# An antibody Fv against an archaeal Asn/Gln amidotransferase domain

The binder covers a mostly helical surface on an Asn/Gln amidotransferase domain-containing protein from the ANME-1 cluster archaeon GoMg4. Acidic side chains run through the middle of this surface, with nonpolar and basic ones toward its edges.

Target sequence, possibly one domain of the protein: MLLSASTRLHPQAIATVITENEAAVEDYQAGKKEALNFLGGQVMKHTRGRAEPKVVRTMLEERMRK

Starting Fv, heavy chain (HC) and light chain (LC): VH: QVQLQESGPGLVQPSQSLSITCTVSGFSLTSFNIHWVRQSPGKGLEWLGVIFNFGLPGYNAAFISRLSISKDNSKSQVFFKMNSLQTNDTAIYFCVRISDTSTALAYWGQGTLVTVSA VL: DVLMTQTPLSLPVSLGDQASISCRSSQTLVGSNGDTYLEWYLQKPGQSPKLLIYKVSNRESGVPDRFSGSGSGTDFTLKISRVEAADLGVYYCFQSLHKPKTFGGGTKLEIK

All structures and binding effects here are computed by a prediction model, not measured in a laboratory. Numbering runs sequentially along each chain, without an antibody numbering scheme. Residues marked HC or LC belong to the binder, and each variant is made from and compared with the current lead, the best design up to that point.

## HC Val50 to Asn, Phe52 to Ala and Thr101 to Ile

The predicted affinity conferred by these edits trails that of the current lead, the starting design. In the lead, HC Phe52 in CDR-H2 rests against target Glu22 and Val25. HC Val50 only grazes target Glu22 and Glu26, as HC Thr101 in CDR-H3 does target Ala30.

The variant has no reliable pose, so its contacts are unknown. Removing the aromatic ring is a plausible cause, although the edits cannot be separated here.

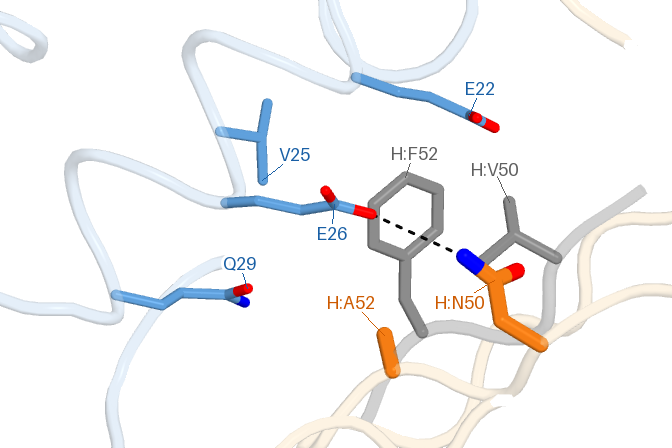
HC Phe52 to Ala and Val50 to Asn near target Glu22, Val25, Glu26 and Gln29, with old side chains gray, new ones orange and target residues blue. These views use one predicted model apiece and draw its polar contacts as dashes; the text counts only contacts that most of the models share.

## HC Phe52 to Leu

Looking at this edit alone, the predicted binding verdict is unfavorable, and the model cannot place the binder with confidence. Leucine keeps the position hydrophobic but is smaller and lacks a flat face. It may cover target Val25 and the carbon stem of Glu22 less well than the ring does.

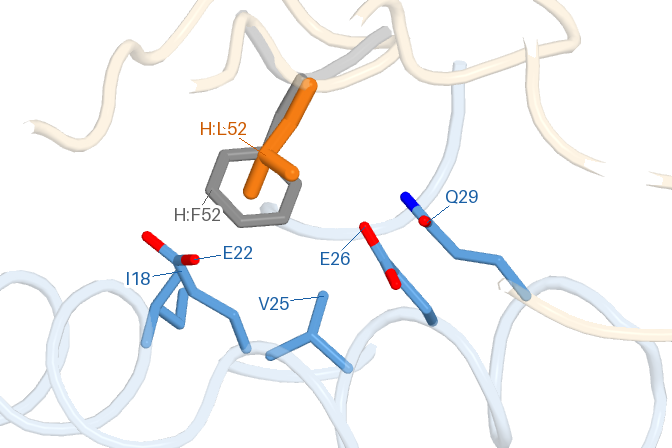
HC Phe52 to Leu, overlaid on the earlier design's pose, with target Ile18, Glu22, Val25, Glu26 and Gln29.

## HC Thr101 to Asn

Our model suggests that this edit has little effect on recognition of the target. The threonine makes only glancing contact with target Ala30, so there is probably little to lose. The variant's pose is uncertain, which leaves the role of the asparagine unknown, and the lead stays as it is.

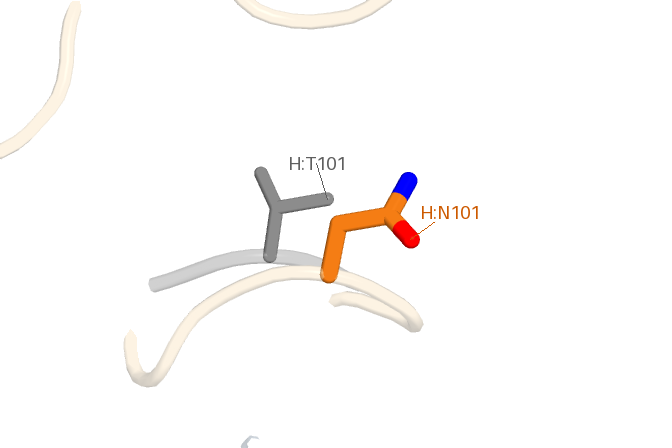
HC Thr101 to Asn, with no target residue near enough to be drawn.

## HC Phe52 to Ile

The computed affinity conferred by isoleucine here falls below that of the current lead, and no dependable pose emerges. Like leucine, it offers a branched aliphatic group where the ring lies against target Glu22 and Val25. Together these variants suggest that the site needs the size or shape of phenylalanine as well as its hydrophobicity.

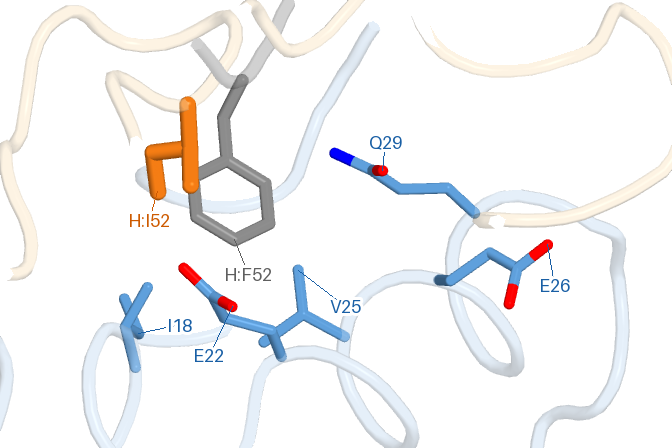
HC Phe52 to Ile beside target Ile18, Glu22, Val25, Glu26 and Gln29.

## LC Asn33 to Val

For this CDR-L1 edit, the predicted binding verdict is favorable. The asparagine only brushes target Asp27 and Lys32, whereas valine packs against target Lys32 and Glu34. Charged residues have nonpolar stems, and a small hydrophobic group can plausibly settle against them without the cost of stripping water from an amide. This variant becomes the current lead.

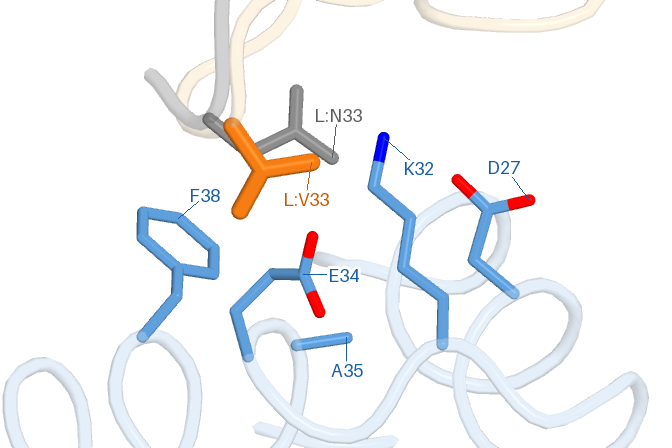
LC Asn33 to Val among target Asp27, Lys32, Glu34, Ala35 and Phe38.

## HC Leu56 to Lys and LC Tyr37 to Gln

Our model suggests that this pair hinders recognition of the target. In the lead, HC Leu56 in CDR-H2 lies on target Ala15 and Ile18. LC Tyr37 in CDR-L1 packs against target Ala23 and Asp27 and hydrogen bonds to the latter.

The variant cannot be placed reliably. Lysine would bring a charge to a nonpolar patch, and glutamine may be too small to replace the tyrosine's contacts, so either edit could be responsible.

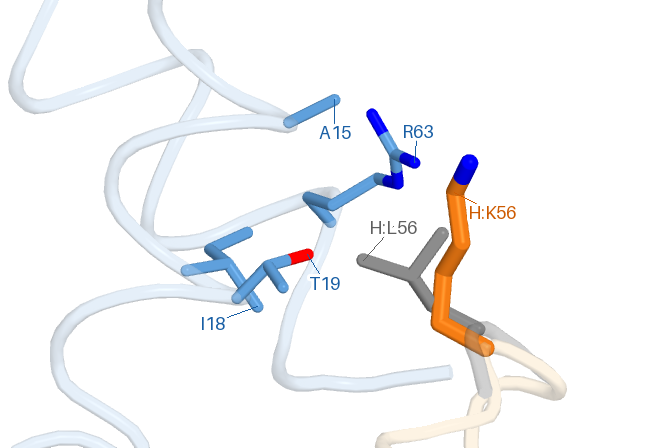
HC Leu56 to Lys near target Ala15, Ile18, Thr19 and Arg63.

## LC Asp35 to Gly and Lys55 to Thr

The expected affinity conferred by these edits roughly equals that of the current lead, which is retained. LC Asp35 in CDR-L1 forms a salt bridge with target Lys32 but sits close to the like charge of target Asp27. LC Lys55 in CDR-L2 mirrors this, pairing with target Asp27 while lying near target Lys32.

Glycine hardly reaches target Lys32, and threonine makes no lasting contact. Attraction and repulsion disappear together and may cancel.

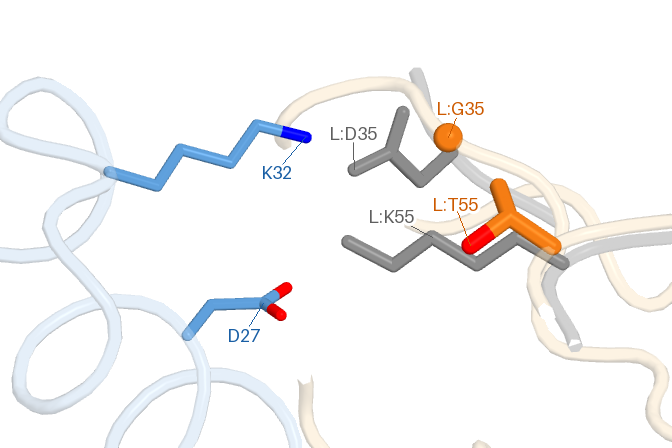
LC Asp35 to Gly and Lys55 to Thr opposite target Asp27 and Lys32.

## HC Thr30 to Glu, LC Ser32 to Met and LC Asp35 to Leu

Looking at this set, the predicted binding verdict is neutral, and the edits are not kept. HC Glu30 in CDR-H1 only skims target Lys66, just as the threonine does. LC Met32 in CDR-L1 rests on target Phe38, as does the serine.

LC Leu35 trades the salt bridge with target Lys32 for packing against it and removes the repulsion from target Asp27. The like-charge contact between LC Lys55 and target Lys32 also goes. These changes appear to balance.

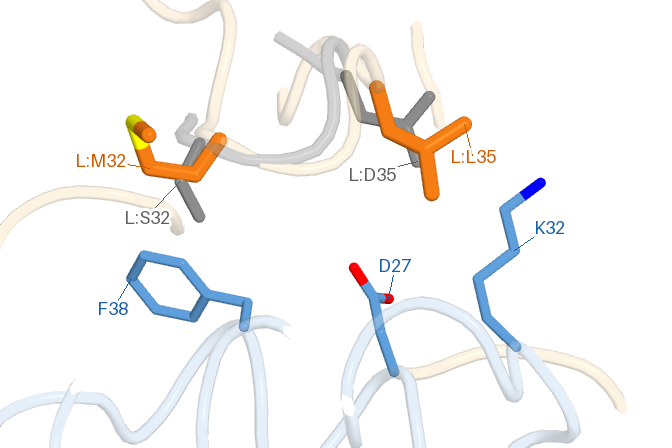
LC Asp35 to Leu and Ser32 to Met with target Asp27, Lys32 and Phe38.

## LC Asp35 to Ala

Our model suggests that this edit leaves recognition of the target about the same, so the lead stands. Alanine has only faint contact with target Asp27 and Lys32. This variant isolates the position and supports the idea that the aspartate's salt bridge is largely offset by the neighboring repulsion.

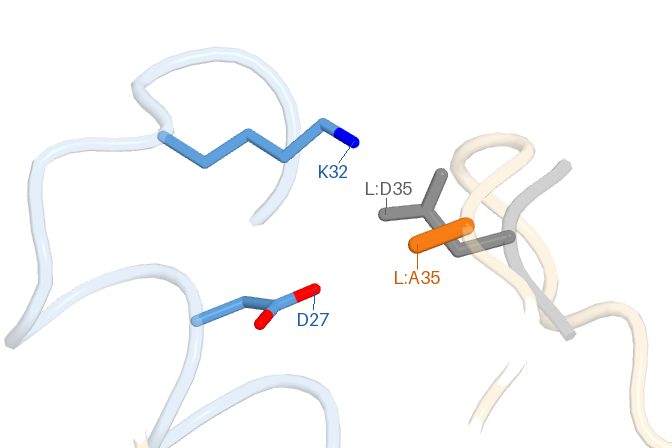
LC Asp35 to Ala next to target Asp27 and Lys32.

## HC Thr101 to Ser and Thr103 to Arg

The predicted affinity conferred by these CDR-H3 edits exceeds that of the current lead, and both are carried forward. HC Thr103 packs against target Glu26 and Asp27. Arginine keeps the packing on target Glu26, adds a salt bridge to it and hydrogen bonds to target Gln29. HC Ser101 has no persistent target contact.

Elsewhere, HC Phe52 gains target Ile18, LC Val33 shifts from target Lys32 to Ala35, and LC Lys99 loses its salt bridge with target Glu22. A long cation suits this acidic surface, though no variant separates its effect from the serine's.

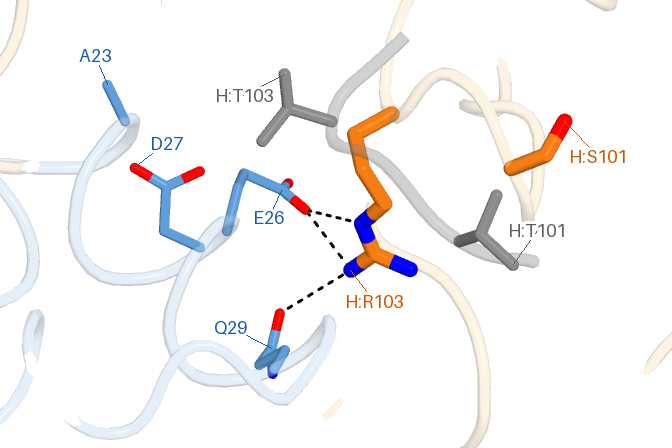
HC Thr103 to Arg and Thr101 to Ser with target Ala23, Glu26, Asp27 and Gln29.

## LC Lys101 to Arg

For this CDR-L3 edit, the modelled binding verdict is unfavorable, and the lead is unchanged. The lysine packs against target Glu22 and forms a salt bridge with it. Arginine loses that packing but bridges both target Glu22 and Glu26.

Meanwhile, HC Arg103 gives up its own salt bridge with target Glu26 and hydrogen bonds to the backbone of target Ala23. Contacts around CDR-L1 also shift. The arginines may be competing for one carboxylate, but the contacts do not fully explain the result.

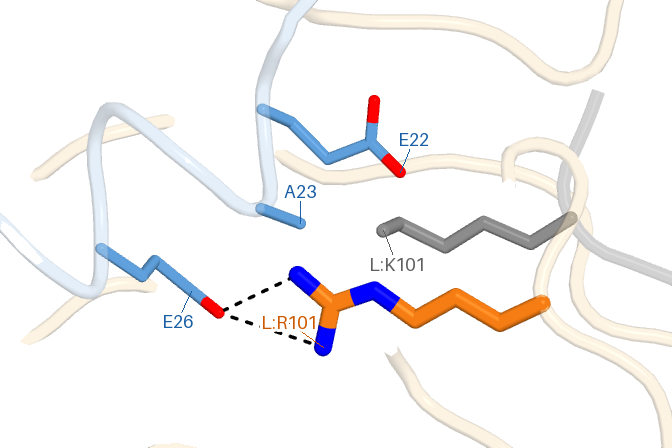
LC Lys101 to Arg near target Glu22, Ala23 and Glu26.

## HC Leu56 to Phe, HC Gly58 to Asn and LC Tyr37 to Arg

Our model suggests that this combination enhances recognition of the target, and it becomes the current lead. HC Gly58 in CDR-H2 scarcely meets target Thr19. Asparagine packs against that residue and hydrogen bonds to its backbone and to target Glu22. HC Phe56 keeps the leucine's contacts with target Ala15 and Ile18, though not those with Thr19 and Arg63.

LC Arg37 still rests on target Ala23 and replaces the tyrosine's hydrogen bond with salt bridges to target Glu26 and Asp27. LC Lys101 also gains a salt bridge to target Glu26. In exchange, HC Asn33 loses its hydrogen bond to target Glu26, and HC Phe52 and Phe54 leave target Ile18. Better polar pairing with the acidic helix plausibly outweighs these losses, but the credit belongs to the set.

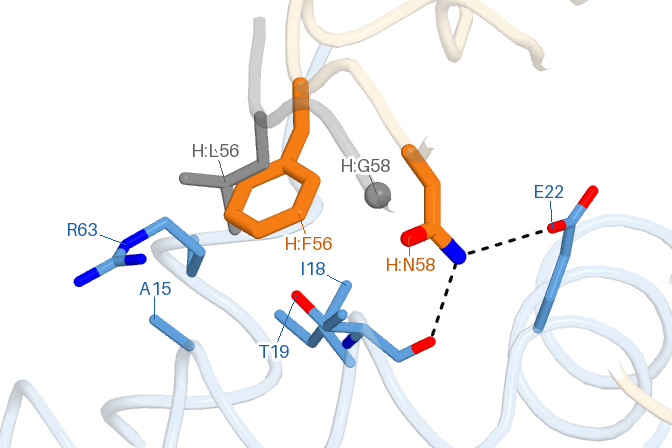
HC Leu56 to Phe and Gly58 to Asn against target Ala15, Ile18, Thr19, Glu22 and Arg63.

## LC Lys99 to Asn and Lys101 to Arg

The computed affinity conferred by this CDR-L3 pair surpasses that of the current lead, so both edits are kept. LC Lys99 hydrogen bonds to the backbone of target Thr19, while asparagine bonds to target Glu22 instead. LC Arg101 retains the lysine's salt bridges to target Glu22 and Glu26 without its packing on Glu22, and HC Asn58 now packs there.

The same arginine edit is predicted to weaken binding when made alone in the earlier lead, so its value seems to depend on its neighbors. Removing the charge at LC position 99 may relieve crowding among cations, although the previous variant's edits could also matter.

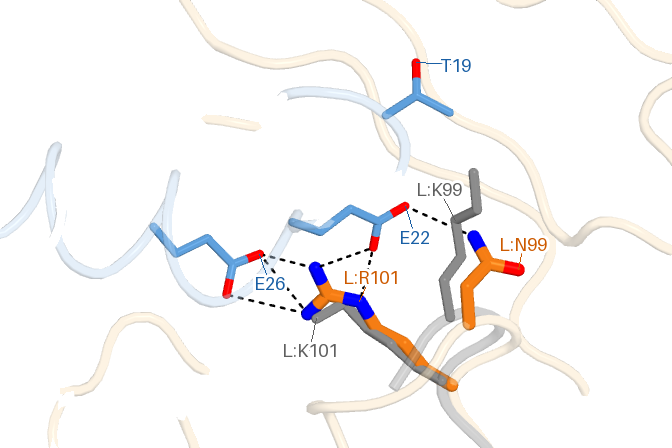
LC Lys101 to Arg and Lys99 to Asn with target Thr19, Glu22 and Glu26.

## HC Phe54 to Ala, HC Asn58 to Glu and LC Val33 to His

Looking at these edits, the predicted binding verdict is strongly unfavorable, with no trustworthy pose. In the lead, HC Phe54 in CDR-H2 covers target Val25 and Met64, HC Asn58 hydrogen bonds to target Thr19 and Glu22, and LC Val33 fits against target Asp27, Glu34 and Ala35.

Alanine removes a ring, glutamate would face the like charge of target Glu22, and histidine is bulkier and more polar than valine. Any of these could contribute.

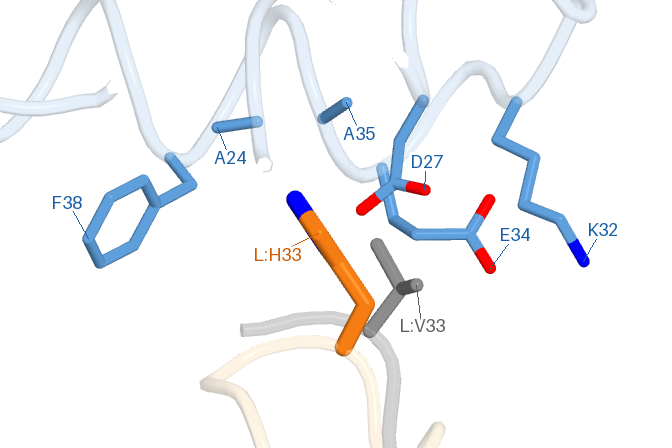
LC Val33 to His, overlaid on the earlier design's pose, with target Ala24, Asp27, Lys32, Glu34, Ala35 and Phe38.

## HC Phe54 to Ile and Asn58 to Leu

Our model suggests that this pair severely hinders recognition of the target, and the pose is again unresolved. Isoleucine may not match the ring's reach over target Val25 and Met64. Leucine is close to asparagine in size, but its side chain cannot hydrogen bond to target Thr19 or Glu22. Which loss matters more is unknown.

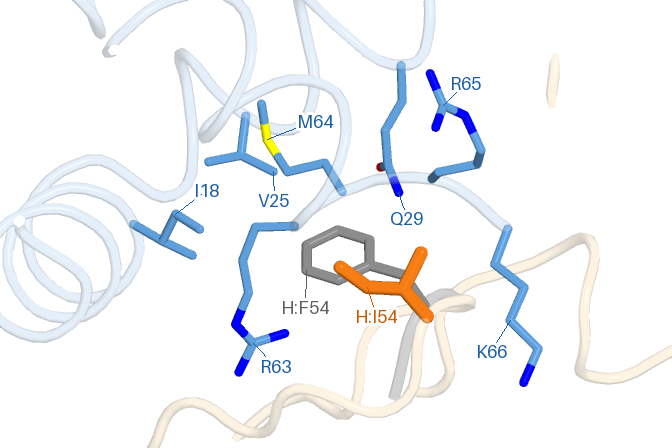
HC Phe54 to Ile, overlaid on the earlier design's pose, with target Ile18, Val25, Gln29, Arg63, Met64, Arg65 and Lys66.

## HC Phe56 to Trp and Asn58 to Glu

The predicted affinity conferred by these edits falls far short of the current lead's, and the model finds no convincing placement. HC Phe56 lies against target Ala15, Ile18 and Arg63 in this lead, and tryptophan may be too large for that spot. Glutamate again removes a hydrogen bond donor beside target Glu22. Every variant that replaces HC Asn58 fares much worse, which points to its importance, though each carries other edits.

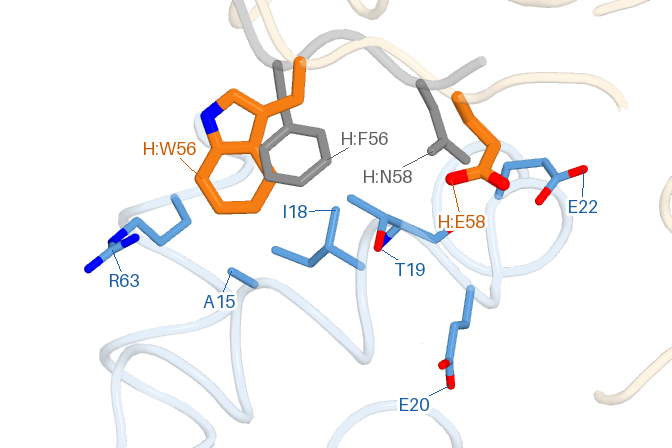
HC Phe56 to Trp and Asn58 to Glu near target Ala15, Ile18, Thr19, Glu20, Glu22 and Arg63.

## The resulting design

The best design overall is the lead formed by LC Lys99 to Asn and Lys101 to Arg. It also carries LC Asn33 to Val and Tyr37 to Arg, along with HC Leu56 to Phe, Gly58 to Asn, Thr101 to Ser and Thr103 to Arg. Its interface is modelled with confidence, and its predicted binding is far better than the starting design's.

Final sequence: VH: QVQLQESGPGLVQPSQSLSITCTVSGFSLTSFNIHWVRQSPGKGLEWLGVIFNFGFPNYNAAFISRLSISKDNSKSQVFFKMNSLQTNDTAIYFCVRISDSSRALAYWGQGTLVTVSA VL: DVLMTQTPLSLPVSLGDQASISCRSSQTLVGSVGDTRLEWYLQKPGQSPKLLIYKVSNRESGVPDRFSGSGSGTDFTLKISRVEAADLGVYYCFQSLHNPRTFGGGTKLEIK

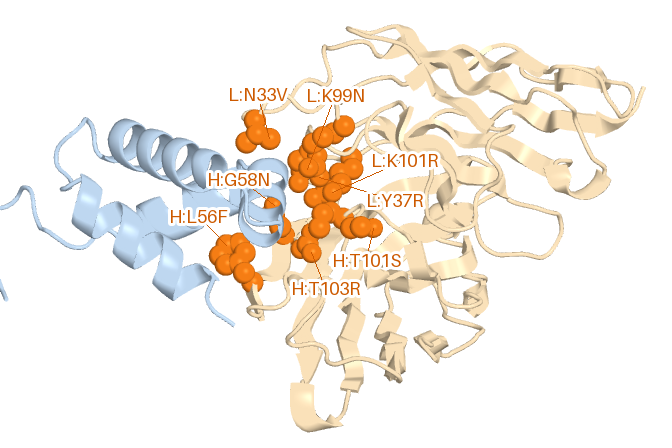
The whole final complex, with the target pale blue, the binder pale orange and side chains that differ from the start as orange spheres.

## What this target wants from a binder

The predictions favor cations and hydrogen bond donors along target Glu22, Glu26 and Asp27. LC Arg37 and Arg101 supply the salt bridges, while the neutral amides of HC Asn58 and LC Asn99 meet target Glu22. HC Arg103 ends up hydrogen bonding to target Gln29, alongside HC Asn33 and Asn53. Each cation is best judged with its neighbors, since a new salt bridge can displace an existing one.

On the nonpolar flank formed by target Ala15, Ile18, Val25 and Met64, the predictions favor phenylalanine at HC positions 52, 54 and 56, with the clearest evidence at 52. A small hydrophobic residue suits LC position 33, beside target Glu34 and Ala35. LC position 35, between opposite target charges, tolerates change with little predicted effect.

The predictions argue against aliphatic replacements for HC Phe52. Less directly, because those edits come in combinations, they also argue against shrinking HC Phe54, placing lysine or tryptophan at HC position 56, and putting an acidic or nonpolar side chain at HC position 58.